Biochemist: The target is a siderophore biosynthesis protein, with this sequence: MHISKQFIKPFPEYEDIFYDDLEQHKKHFLPICSINLQCIEPELDEWVHIVSAKEIHDGCVGDFTKPFHTNFTKADTLGFDVINGKYKFEADWNYFEIEQNNSDIIEQAYESNKRDYQIRKEYFQRNQKIYPYSSLGKEITSVEVLEQEFVEKQTNGWGLNYPVVNGILDDVRFMTEEGEELLEDCDNEDEIFDFTNLLYVPKDEYGHPFTYVGFVTGYYFQAYGADRIYLFFNKELRKAVICFEYT

The starting design is a 92-residue minibinder: MTYEAFMDLLNDVMDIAQAVQEAYEAEVLASGEMVDKDDEEILAEVLEIAGGSEMYREADQDDDQRDLLLRAVRNFVPRKNRRIAKELKRLQ

Co-folded model of the target and the binder:
């Protein structure tokens, strides 16, 4: 599915997507884009947001802070209450290891994520395009470096992608941590996620899946990012859930 | 060690983990069934290969650096095994 640009706002401001506690949300999260739900259902005129977390290395979001997990916030999974179109992190901030045990490595990983994200945001502001490549192990020090790398990669035949091209996957498999229930082999819509490596896909109290909104490639936005960042939304619960996929 | 050196080491260890897991995947796909190999056995193989590195031994003496390395590898192995199982099921 192709999402029209009128329904996507890349790099939204923190104040536009987080309800309160802005310093803690800025500390842990990176605003990726806002998506208007009209792109998947015409009568839903509501903006929801894809948000990433700063990472030490791929796949370390919430893995070692299990006492602070919730039904919607657990390994590789972030739950947000949606209040007046803005997100409030639903779990205890001790879900993030740096809140309990800070180290120089963790702090420098956070700073590396922040710096890379900020340069990519500036690239977008200058060029009106998302920088469509990972860091490739090179130090990113400026927008000019990204502009030079873009030309080089285009010359070498690398494709150009808009990171929020679309969020529909063909297959899904669901499982919950701890209270693990093996998902039955899917045969219809549930097969959409069978080919993903998602640890969890959110469901309501009746076992119905949340609305799937879309994904982006995480490492287009930060130094260490997920292969895919999925957004799920439940209008009745006023809950948005971000799920990270790593391969 | 410096942040940059640590991240180089971590990436090297993850490359080893990937190579070990690719060999396991090839074995599974050739046999048509999950080989009964404990995640801890795979982890031990990765760490044995990585342990030949002087930089790994330096990181192993710092509690924070050691813990971060071990967590990354320990998260990686079960994710890859889950992915391999899904691929095997899809091919059948």
């Amino acid at each position: 599915m192709h999402i029209s640009k009128q329904f996507i706002k890349p790099f939204p401001e923190y104040e536009d997507i987080f309800y309160d506690d802005l310093e803690q949300h800025k500390k842990h999260f990176l605003p990726i884009c806002s998506i208007n739900l009209q792109c998947i259902e015409p009568e839903l005129d509501e903006w929801v947001h894809i948000v990433s977390a700063k990472e030490i290395h791929d796949g370390c979001v919430g893995d070692f802070t299990k006492p602070f997990h919730t039904n919607f916030t657990k390994a590789d999974t972030l739950g947000f209450d949606v209040i007046n179109g803005k997100y409030k992190f639903e779990a205890d901030w001790n879900y993030f290891e740096i809140e309990q045990n800070n180290s120089d490595i963790i702090e420098q990983a956070y700073e590396s994520n922040k710096r890379d994200y900020q340069i990519r945001k500036e690239y977008f502001q200058r060029n009106q395009k998302i920088y469509p490549y990972s860091s490739l192990g090179k130090e990113i020090t400026s927008v000019e470096v990204l502009e030079q790398e873009f030309v080089e990669k285009q010359t070498n035949g690398w494709g150009l992608n808009y990171p929020v091209v679309n969020g529909i996957l063909d297959d899904v498999r669901f499982m919950t941590e701890e209270g693990e229930e093996l998902l039955e082999d899917c045969d219809n819509e549930d097969e959409i996620f069978d080919f993903t490596n998602l640890l969890y896909v959110p469901k309501d109290e009746y076992g119905h899946p949340f609305t799937y909104v879309g994904f982006v490639t995480g490492y287009y936005f930060q130094a260490y990012g997920a292969d895919r960042i999925y957004l799920f939304f439940n209008k009745e619960l006023r809950k948005a859930v971000i799920c990270f996929e790593y391969t | 060690m410096t942040y940059e050196a640590f991240m180089d080491l971590l990436n090297d260890v993850m490359d080893i983990a990937q190579a070990v897991q690719e060999a396991y995947e090839a074995e599974v796909l050739a046999s048509g069934e999950m080989v009964d190999k404990d995640d801890e056995e795979i982890l031990a193989e990765v760490l044995e290969i990585a342990g030949g590195s002087e930089m790994y031994r330096e990181a192993d003496q710092d509690d924070d650096q050691r813990d971060l390395l071990l967590r990354a590898v320990r998260n990686f192995v079960p994710r890859k095994n889950r992915r391999i199982a899904k691929e095997l099921k899809r091919l059948q």

What is the site like?

Structural biologist: It combines loops with stretches of helix. Binder helix 1 lies against the target's Ile105, Gln108, Ala109, His57 and Tyr224. Binder helix 4 runs from target Ile105 past the acidic Glu97, Asp63 and Asp76 to the segment around Asn197. All structures here are predicted, and each effect on binding is a computational judgment of the modelled interface, with nothing measured.

Biochemist: What does G52E do?

Structural biologist: It outperforms the start in silico and becomes the running best. Neither residue at this helix 2 position makes steady target contact, though binder Arg79 gains a backbone hydrogen bond to target Asn197. Replacing flexible glycine may steady the helix.

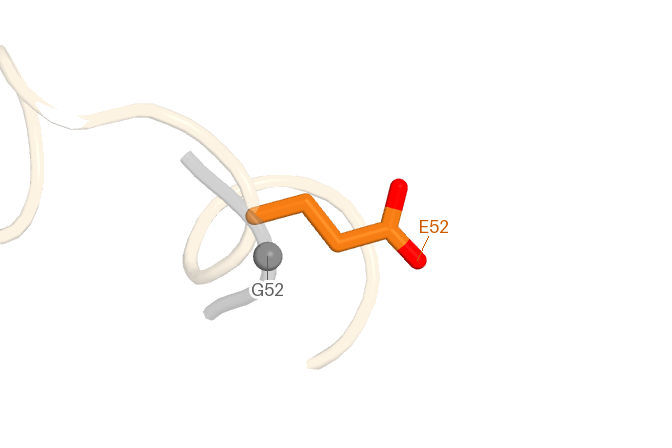
G52E has no target residue near enough to draw; close-ups show old side chains in gray, new ones in orange and target residues in blue. Throughout, dashed lines are the polar contacts of just the one model drawn; only those that persist from model to model count as bonds in the text.

Biochemist: How about L10Y with D64L?

Structural biologist: That variant underperforms in silico. Binder Tyr10 rests on target His57 as leucine did, and binder Leu64 newly reaches target Ile106. However, binder Asn11 loses its hydrogen bond to His57, and binder Leu68 trades the target's Ile105 and Ile106 for Ile56. Either mutation could be responsible.

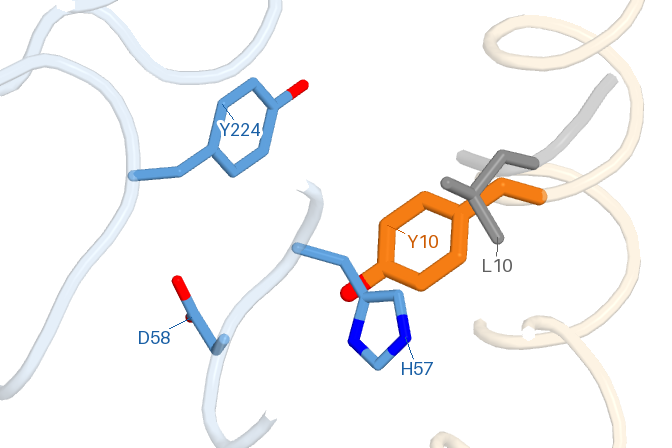
L10Y is shown with target His57, Asp58 and Tyr224.

Biochemist: And D64E with Q65K?

Structural biologist: The pair outperforms the running best in silico, so both join G52E. These helix 4 positions had no stable contacts. Now binder Glu64 hydrogen-bonds to target Ser103, and both new side chains lie against target Ile105. Their extra length plausibly supplies reach and nonpolar surface, though their contributions cannot be separated.

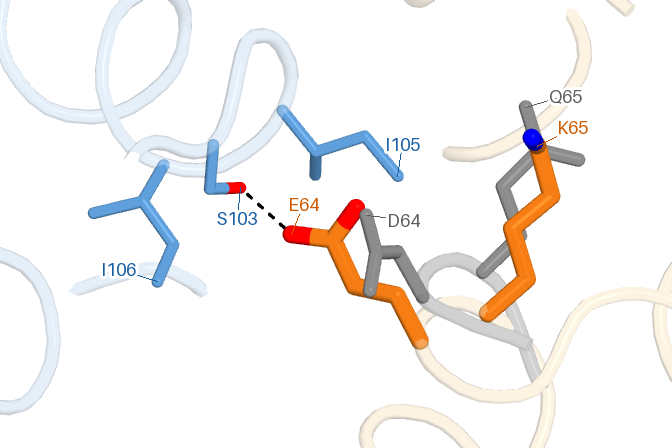
D64E and Q65K appear with target Ser103, Ile105 and Ile106.

Biochemist: What happens with M7F, L10V, N75Y and K86Q?

Structural biologist: They underperform by a wide margin in silico. Binder residue 7 leaves target Tyr224 for the Ile105 helix, while binder Val10 stays on target His57. Binder Tyr75 hydrogen-bonds to target Asp76, replacing asparagine's bonds to Asp63 and the Gly59 backbone. Binder Gln86 only grazes target Asp194 and Thr196, whose backbones lysine bonded. The disrupted polar network may explain the drop.

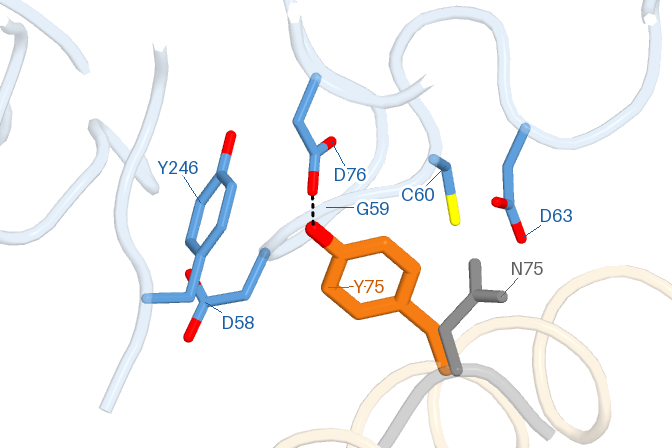
N75Y is shown with target Gly59, Asp63 and Asp76.

Biochemist: What about E64H, K65D, R66D and K80F?

Structural biologist: In silico, this variant greatly underperforms. Binder His64 and Asp65 still meet target Ser103 and Ile105, respectively, and binder residue 66 stays out of contact. Binder Phe80 loses lysine's bond to the target's Thr247 backbone, and binder Asn11 loses its bonds to target His57 and Tyr224. Stripping positive charge from helix 4 may also suit this acidic site poorly.

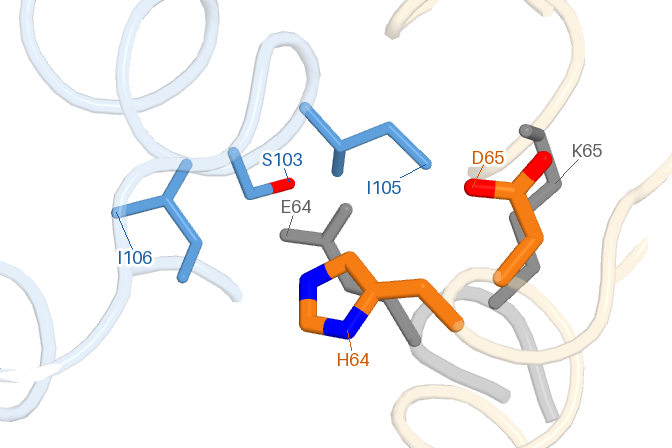
E64H and K65D appear with target Ser103, Ile105 and Ile106.

Biochemist: How do Y3L and R71L fare?

Structural biologist: They underperform heavily in silico. Binder Tyr3 touched target Ile105, Gln108 and Ala109, whereas leucine keeps only Gln108. Binder Arg71 formed salt bridges with target Asp63 and Glu97, but leucine merely rests against Glu97. Putting a nonpolar group beside those acids is a likely cost, although this variant does not isolate it.

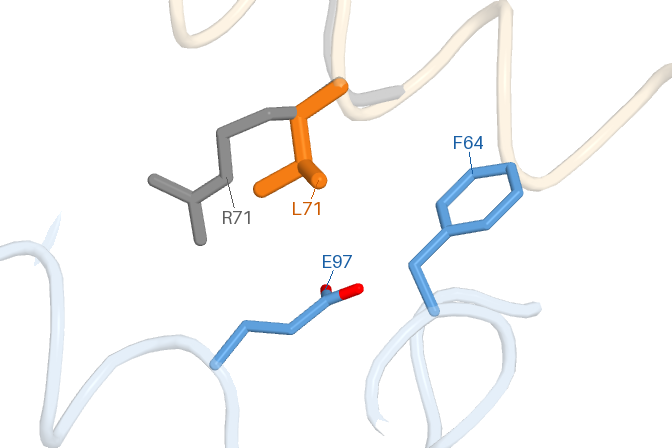
R71L is shown with target Phe64 and Glu97, with the old binder laid onto the new pose.

Biochemist: And M7I, E64D, K65D and N75S together?

Structural biologist: The set underperforms severely in silico. Binder Ile7 keeps target Tyr224, but the shorter Asp64 loses target Ser103 and Ile105, and binder Asp65 hardly reaches Ile105. Binder Ser75 still bonds to target Asp63 but misses the Gly59 backbone. These helix 4 side chains may simply be too short.

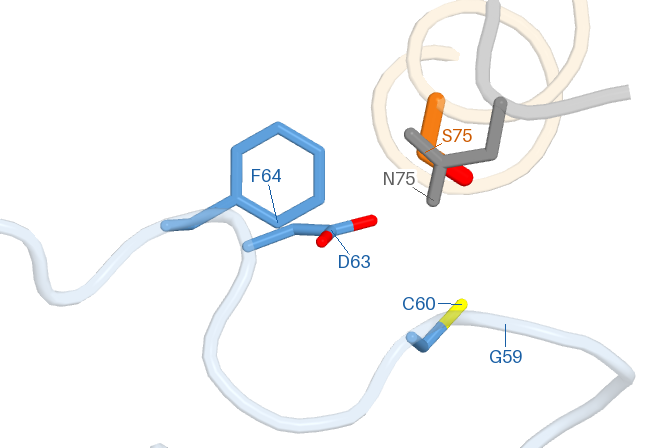
N75S appears with target Gly59, Cys60, Asp63 and Phe64.

Biochemist: What do M14Q and R83Y do?

Structural biologist: They underperform the running best in silico. Binder Met14 sat against target His57, which glutamine only brushes. Binder residue 83 has marginal contact before and after. Lost packing may matter, as may binder Arg79 losing its hold on target Gly59.

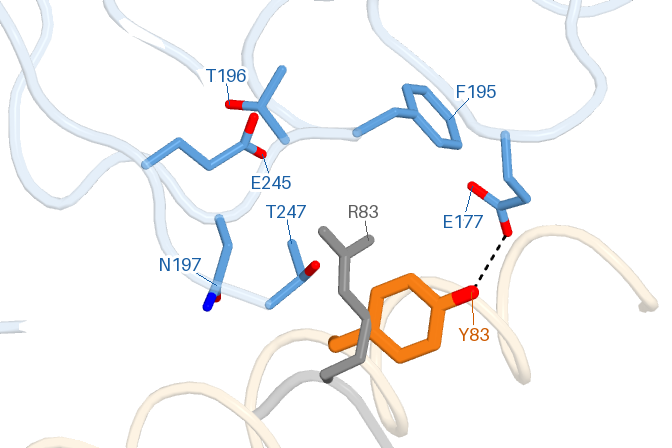
R83Y is shown with target Phe195, Asn197 and Thr247.

Biochemist: How about F6H with R79W?

Structural biologist: This variant underperforms drastically in silico and cannot be placed reliably on the target. Previously, binder Phe6 touched target Ile105, while binder Arg79 formed a salt bridge with target Asp76 and hydrogen bonds to Gly59 and Asn197. Histidine is more polar than phenylalanine and tryptophan has no charge, so either mutation could hurt.

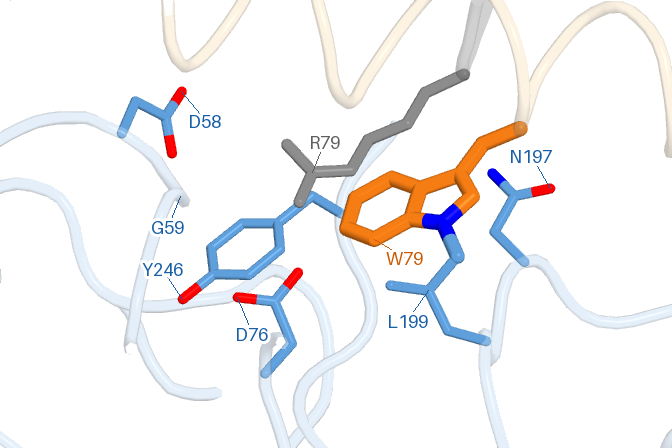
R79W appears with target Gly59, Asp76, Asn197 and Tyr246.

Biochemist: What about Y3I with K86Q?

Structural biologist: It is about level with the running best in silico and is not kept. Binder Ile3 retains target Ile105 and Gln108, exchanging Ala109 for Asp104. Binder Gln86 preserves lysine's bonds to the target's Asp194 and Thr196 backbones. Binder Arg79 loses target Gly59 here too, so that loss alone probably does not explain the earlier declines.

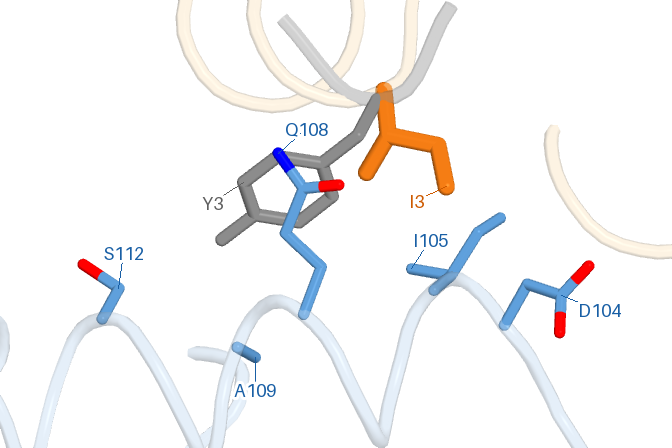
Y3I is shown with target Asp104, Ile105, Gln108 and Ala109.

Biochemist: And F6G with R82H?

Structural biologist: In silico the pair underperforms by a long way, leaving the binder's placement uncertain. Glycine removes the ring that met target Ile105 and may loosen helix 1. Histidine may be too short to reproduce binder Arg82's hydrogen bond to target Asn197. Both explanations are inferences from the old contacts.

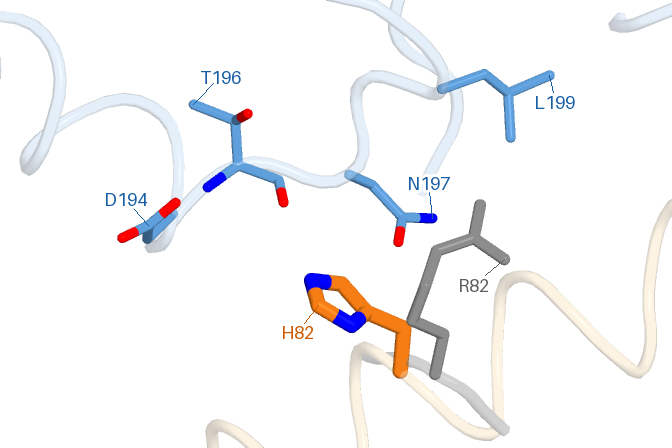
R82H appears with target Asp194, Thr196, Asn197 and Leu199, with the variant laid onto the earlier design's pose.

Biochemist: What comes of L68Q and R79E?

Structural biologist: They greatly underperform in silico, with no trustworthy bound arrangement. Polar glutamine replaces the leucine against target Ile105, and glutamate reverses the charge that paired with target Asp76. Repulsion and poorer hydrophobic packing are both plausible causes.

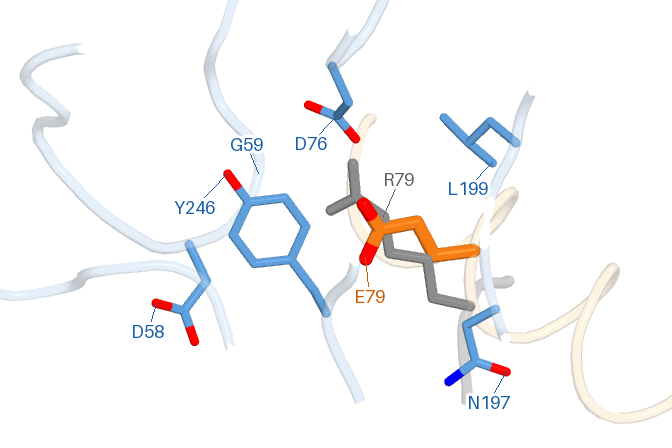
R79E is shown with target Gly59, Asp76, Asn197 and Tyr246.

Biochemist: What does F76I do alone?

Structural biologist: It underperforms in silico, although neither side chain holds a target contact. Hydrogen bonds disappear elsewhere, from binder Asn11 to target His57 and from binder Arg79 and Arg82 to target Asn197. The phenylalanine may help position the binder's helices.

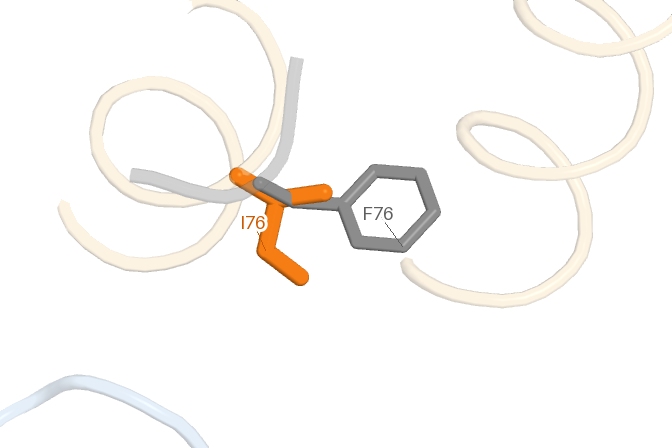
F76I is shown with no target residue close enough to draw.

Biochemist: How about Y3F, L43I, L68I and R90Y?

Structural biologist: This variant outperforms the running best in silico and takes its place. Binder Phe3 keeps target Gln108 and Ala109 but not Ile105, and binder residue 43, in helix 2, remains out of contact. Binder Ile68 adds target Ile56 to its Ile105 contact. Binder Tyr90 lies against target Phe195, where arginine had no steady partner in the previous best. Added packing toward both ends of helix 4 may explain the gain, but no single mutation can be credited.

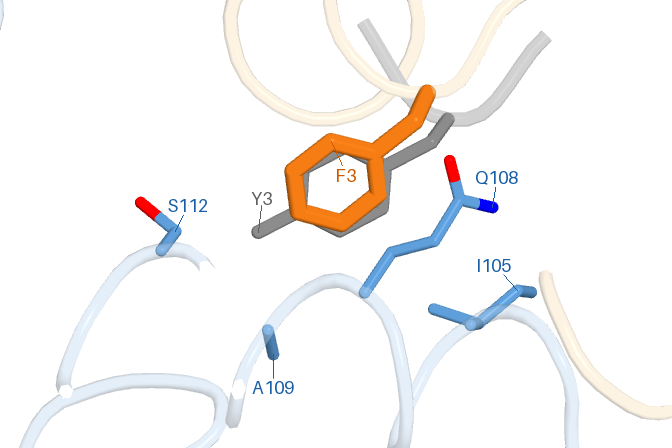
Y3F appears with target Ile105, Gln108, Ala109 and Ser112.

Biochemist: And I16R with I68L?

Structural biologist: Together they underperform in silico. Binder Leu68 keeps target Ile105 but loses Ile56, and binder Arg71 loses its salt bridge to target Asp63. Binder residue 16 has no steady target contact either way, though arginine there might disturb the fold.

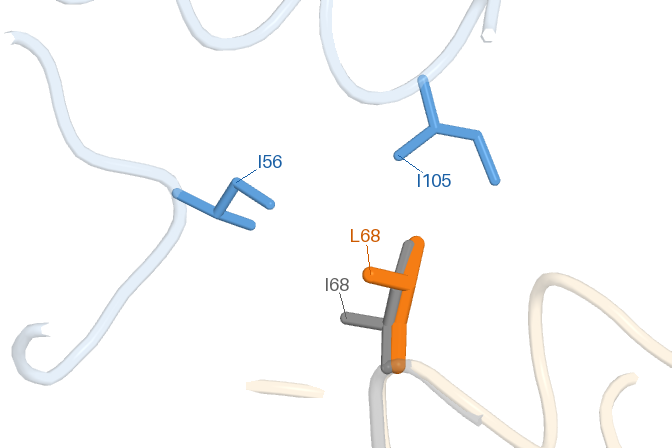
I68L is shown with target Ile56 and Ile105.

Biochemist: What about I42L?

Structural biologist: It roughly ties the running best in silico, so Ile42 stays. This conservative swap in binder helix 2 neither makes nor breaks a target contact.

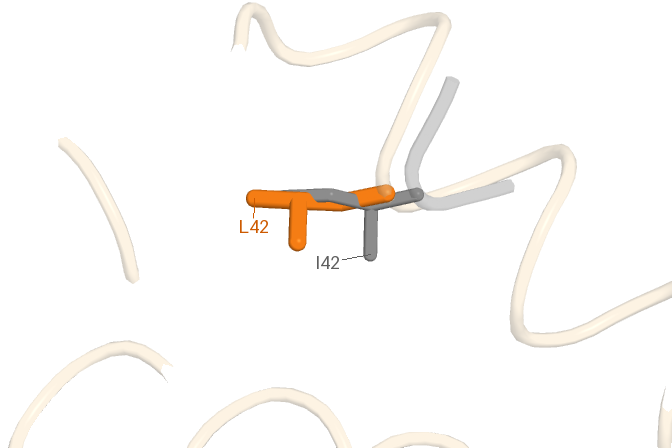
I42L appears with no target residue near enough to draw.

Biochemist: How does D60A fare?

Structural biologist: Performance in silico is essentially unchanged, and the mutation is not carried forward. Neither residue at this helix 3 position engages the target, which suggests its charge matters little.

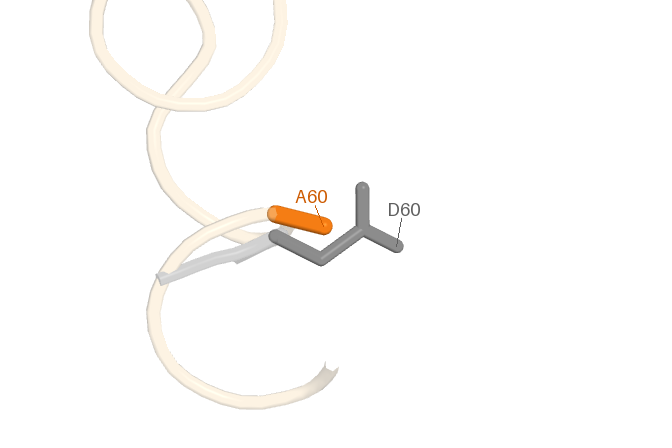
D60A is shown with no target residue within drawing range.

Biochemist: And F3Y?

Structural biologist: It comes out about even in silico, so the binder keeps Phe3. Both rings meet target Gln108 and Ala109, suggesting that Y3F contributed little to the earlier gain. Binder Ile68 also loses target Ile56 without evident cost, so that contact may be dispensable.

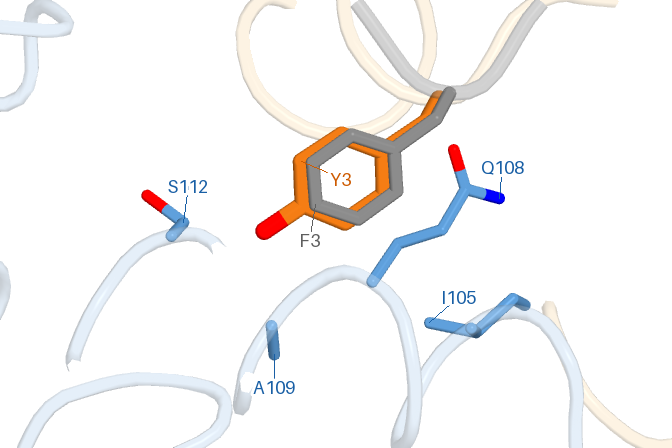
F3Y appears with target Ile105, Gln108, Ala109 and Ser112.

Biochemist: Which design is best overall?

Structural biologist: The one carrying Y3F, L43I, G52E, D64E, Q65K, L68I and R90Y. It far outperforms the start in silico, and its interface is predicted with confidence. Its sequence is: MTFEAFMDLLNDVMDIAQAVQEAYEAEVLASGEMVDKDDEEIIAEVLEIAGESEMYREADQDDEKRDILLRAVRNFVPRKNRRIAKELKYLQ

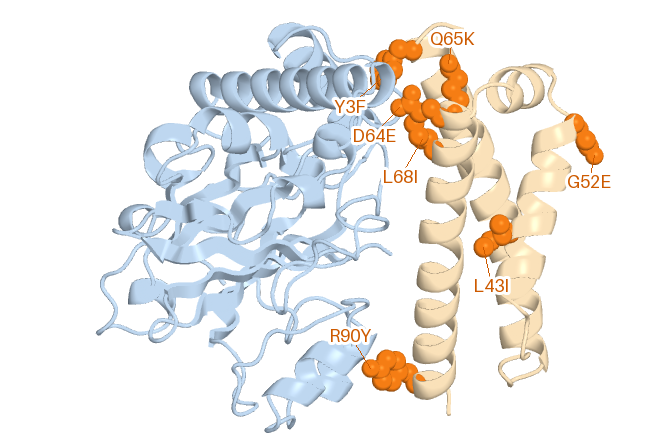
The whole final complex shows the target in pale blue and the binder in pale orange, with side chains that differ from the start as orange spheres.

Biochemist: So what does this target want from a binder?

Structural biologist: The predictions favor a helix 4 with a polar, positively charged center. Binder Arg71 pairs with target Asp63 and Glu97, binder Arg79 with target Asp76, and binder Asn75 bonds to target Gly59 and Asp63. Binder Arg82 and Lys86 donate hydrogen bonds around target Asn197 and Thr196, with glutamine apparently tolerated at 86.

Around that center, they favor packing. The binder's hydrophobic Phe6 and Ile68 and long Glu64 and Lys65 surround target Ile105, while aromatic binder Tyr90 meets target Phe195. In helix 1, nonpolar Met7, Leu10 and Met14 and hydrogen-bonding Asn11 cover the target's His57 and Tyr224, and position 3 accepts either phenylalanine or tyrosine. Outside the contacts, binder Glu52 and Phe76 are preferred.

The predictions disfavor variants that replace the binder's arginines at 71, 79 or 82, remove Phe6, resize Asn75 or put aspartate at 65. Those mutations all came with others, so each warning is an inference.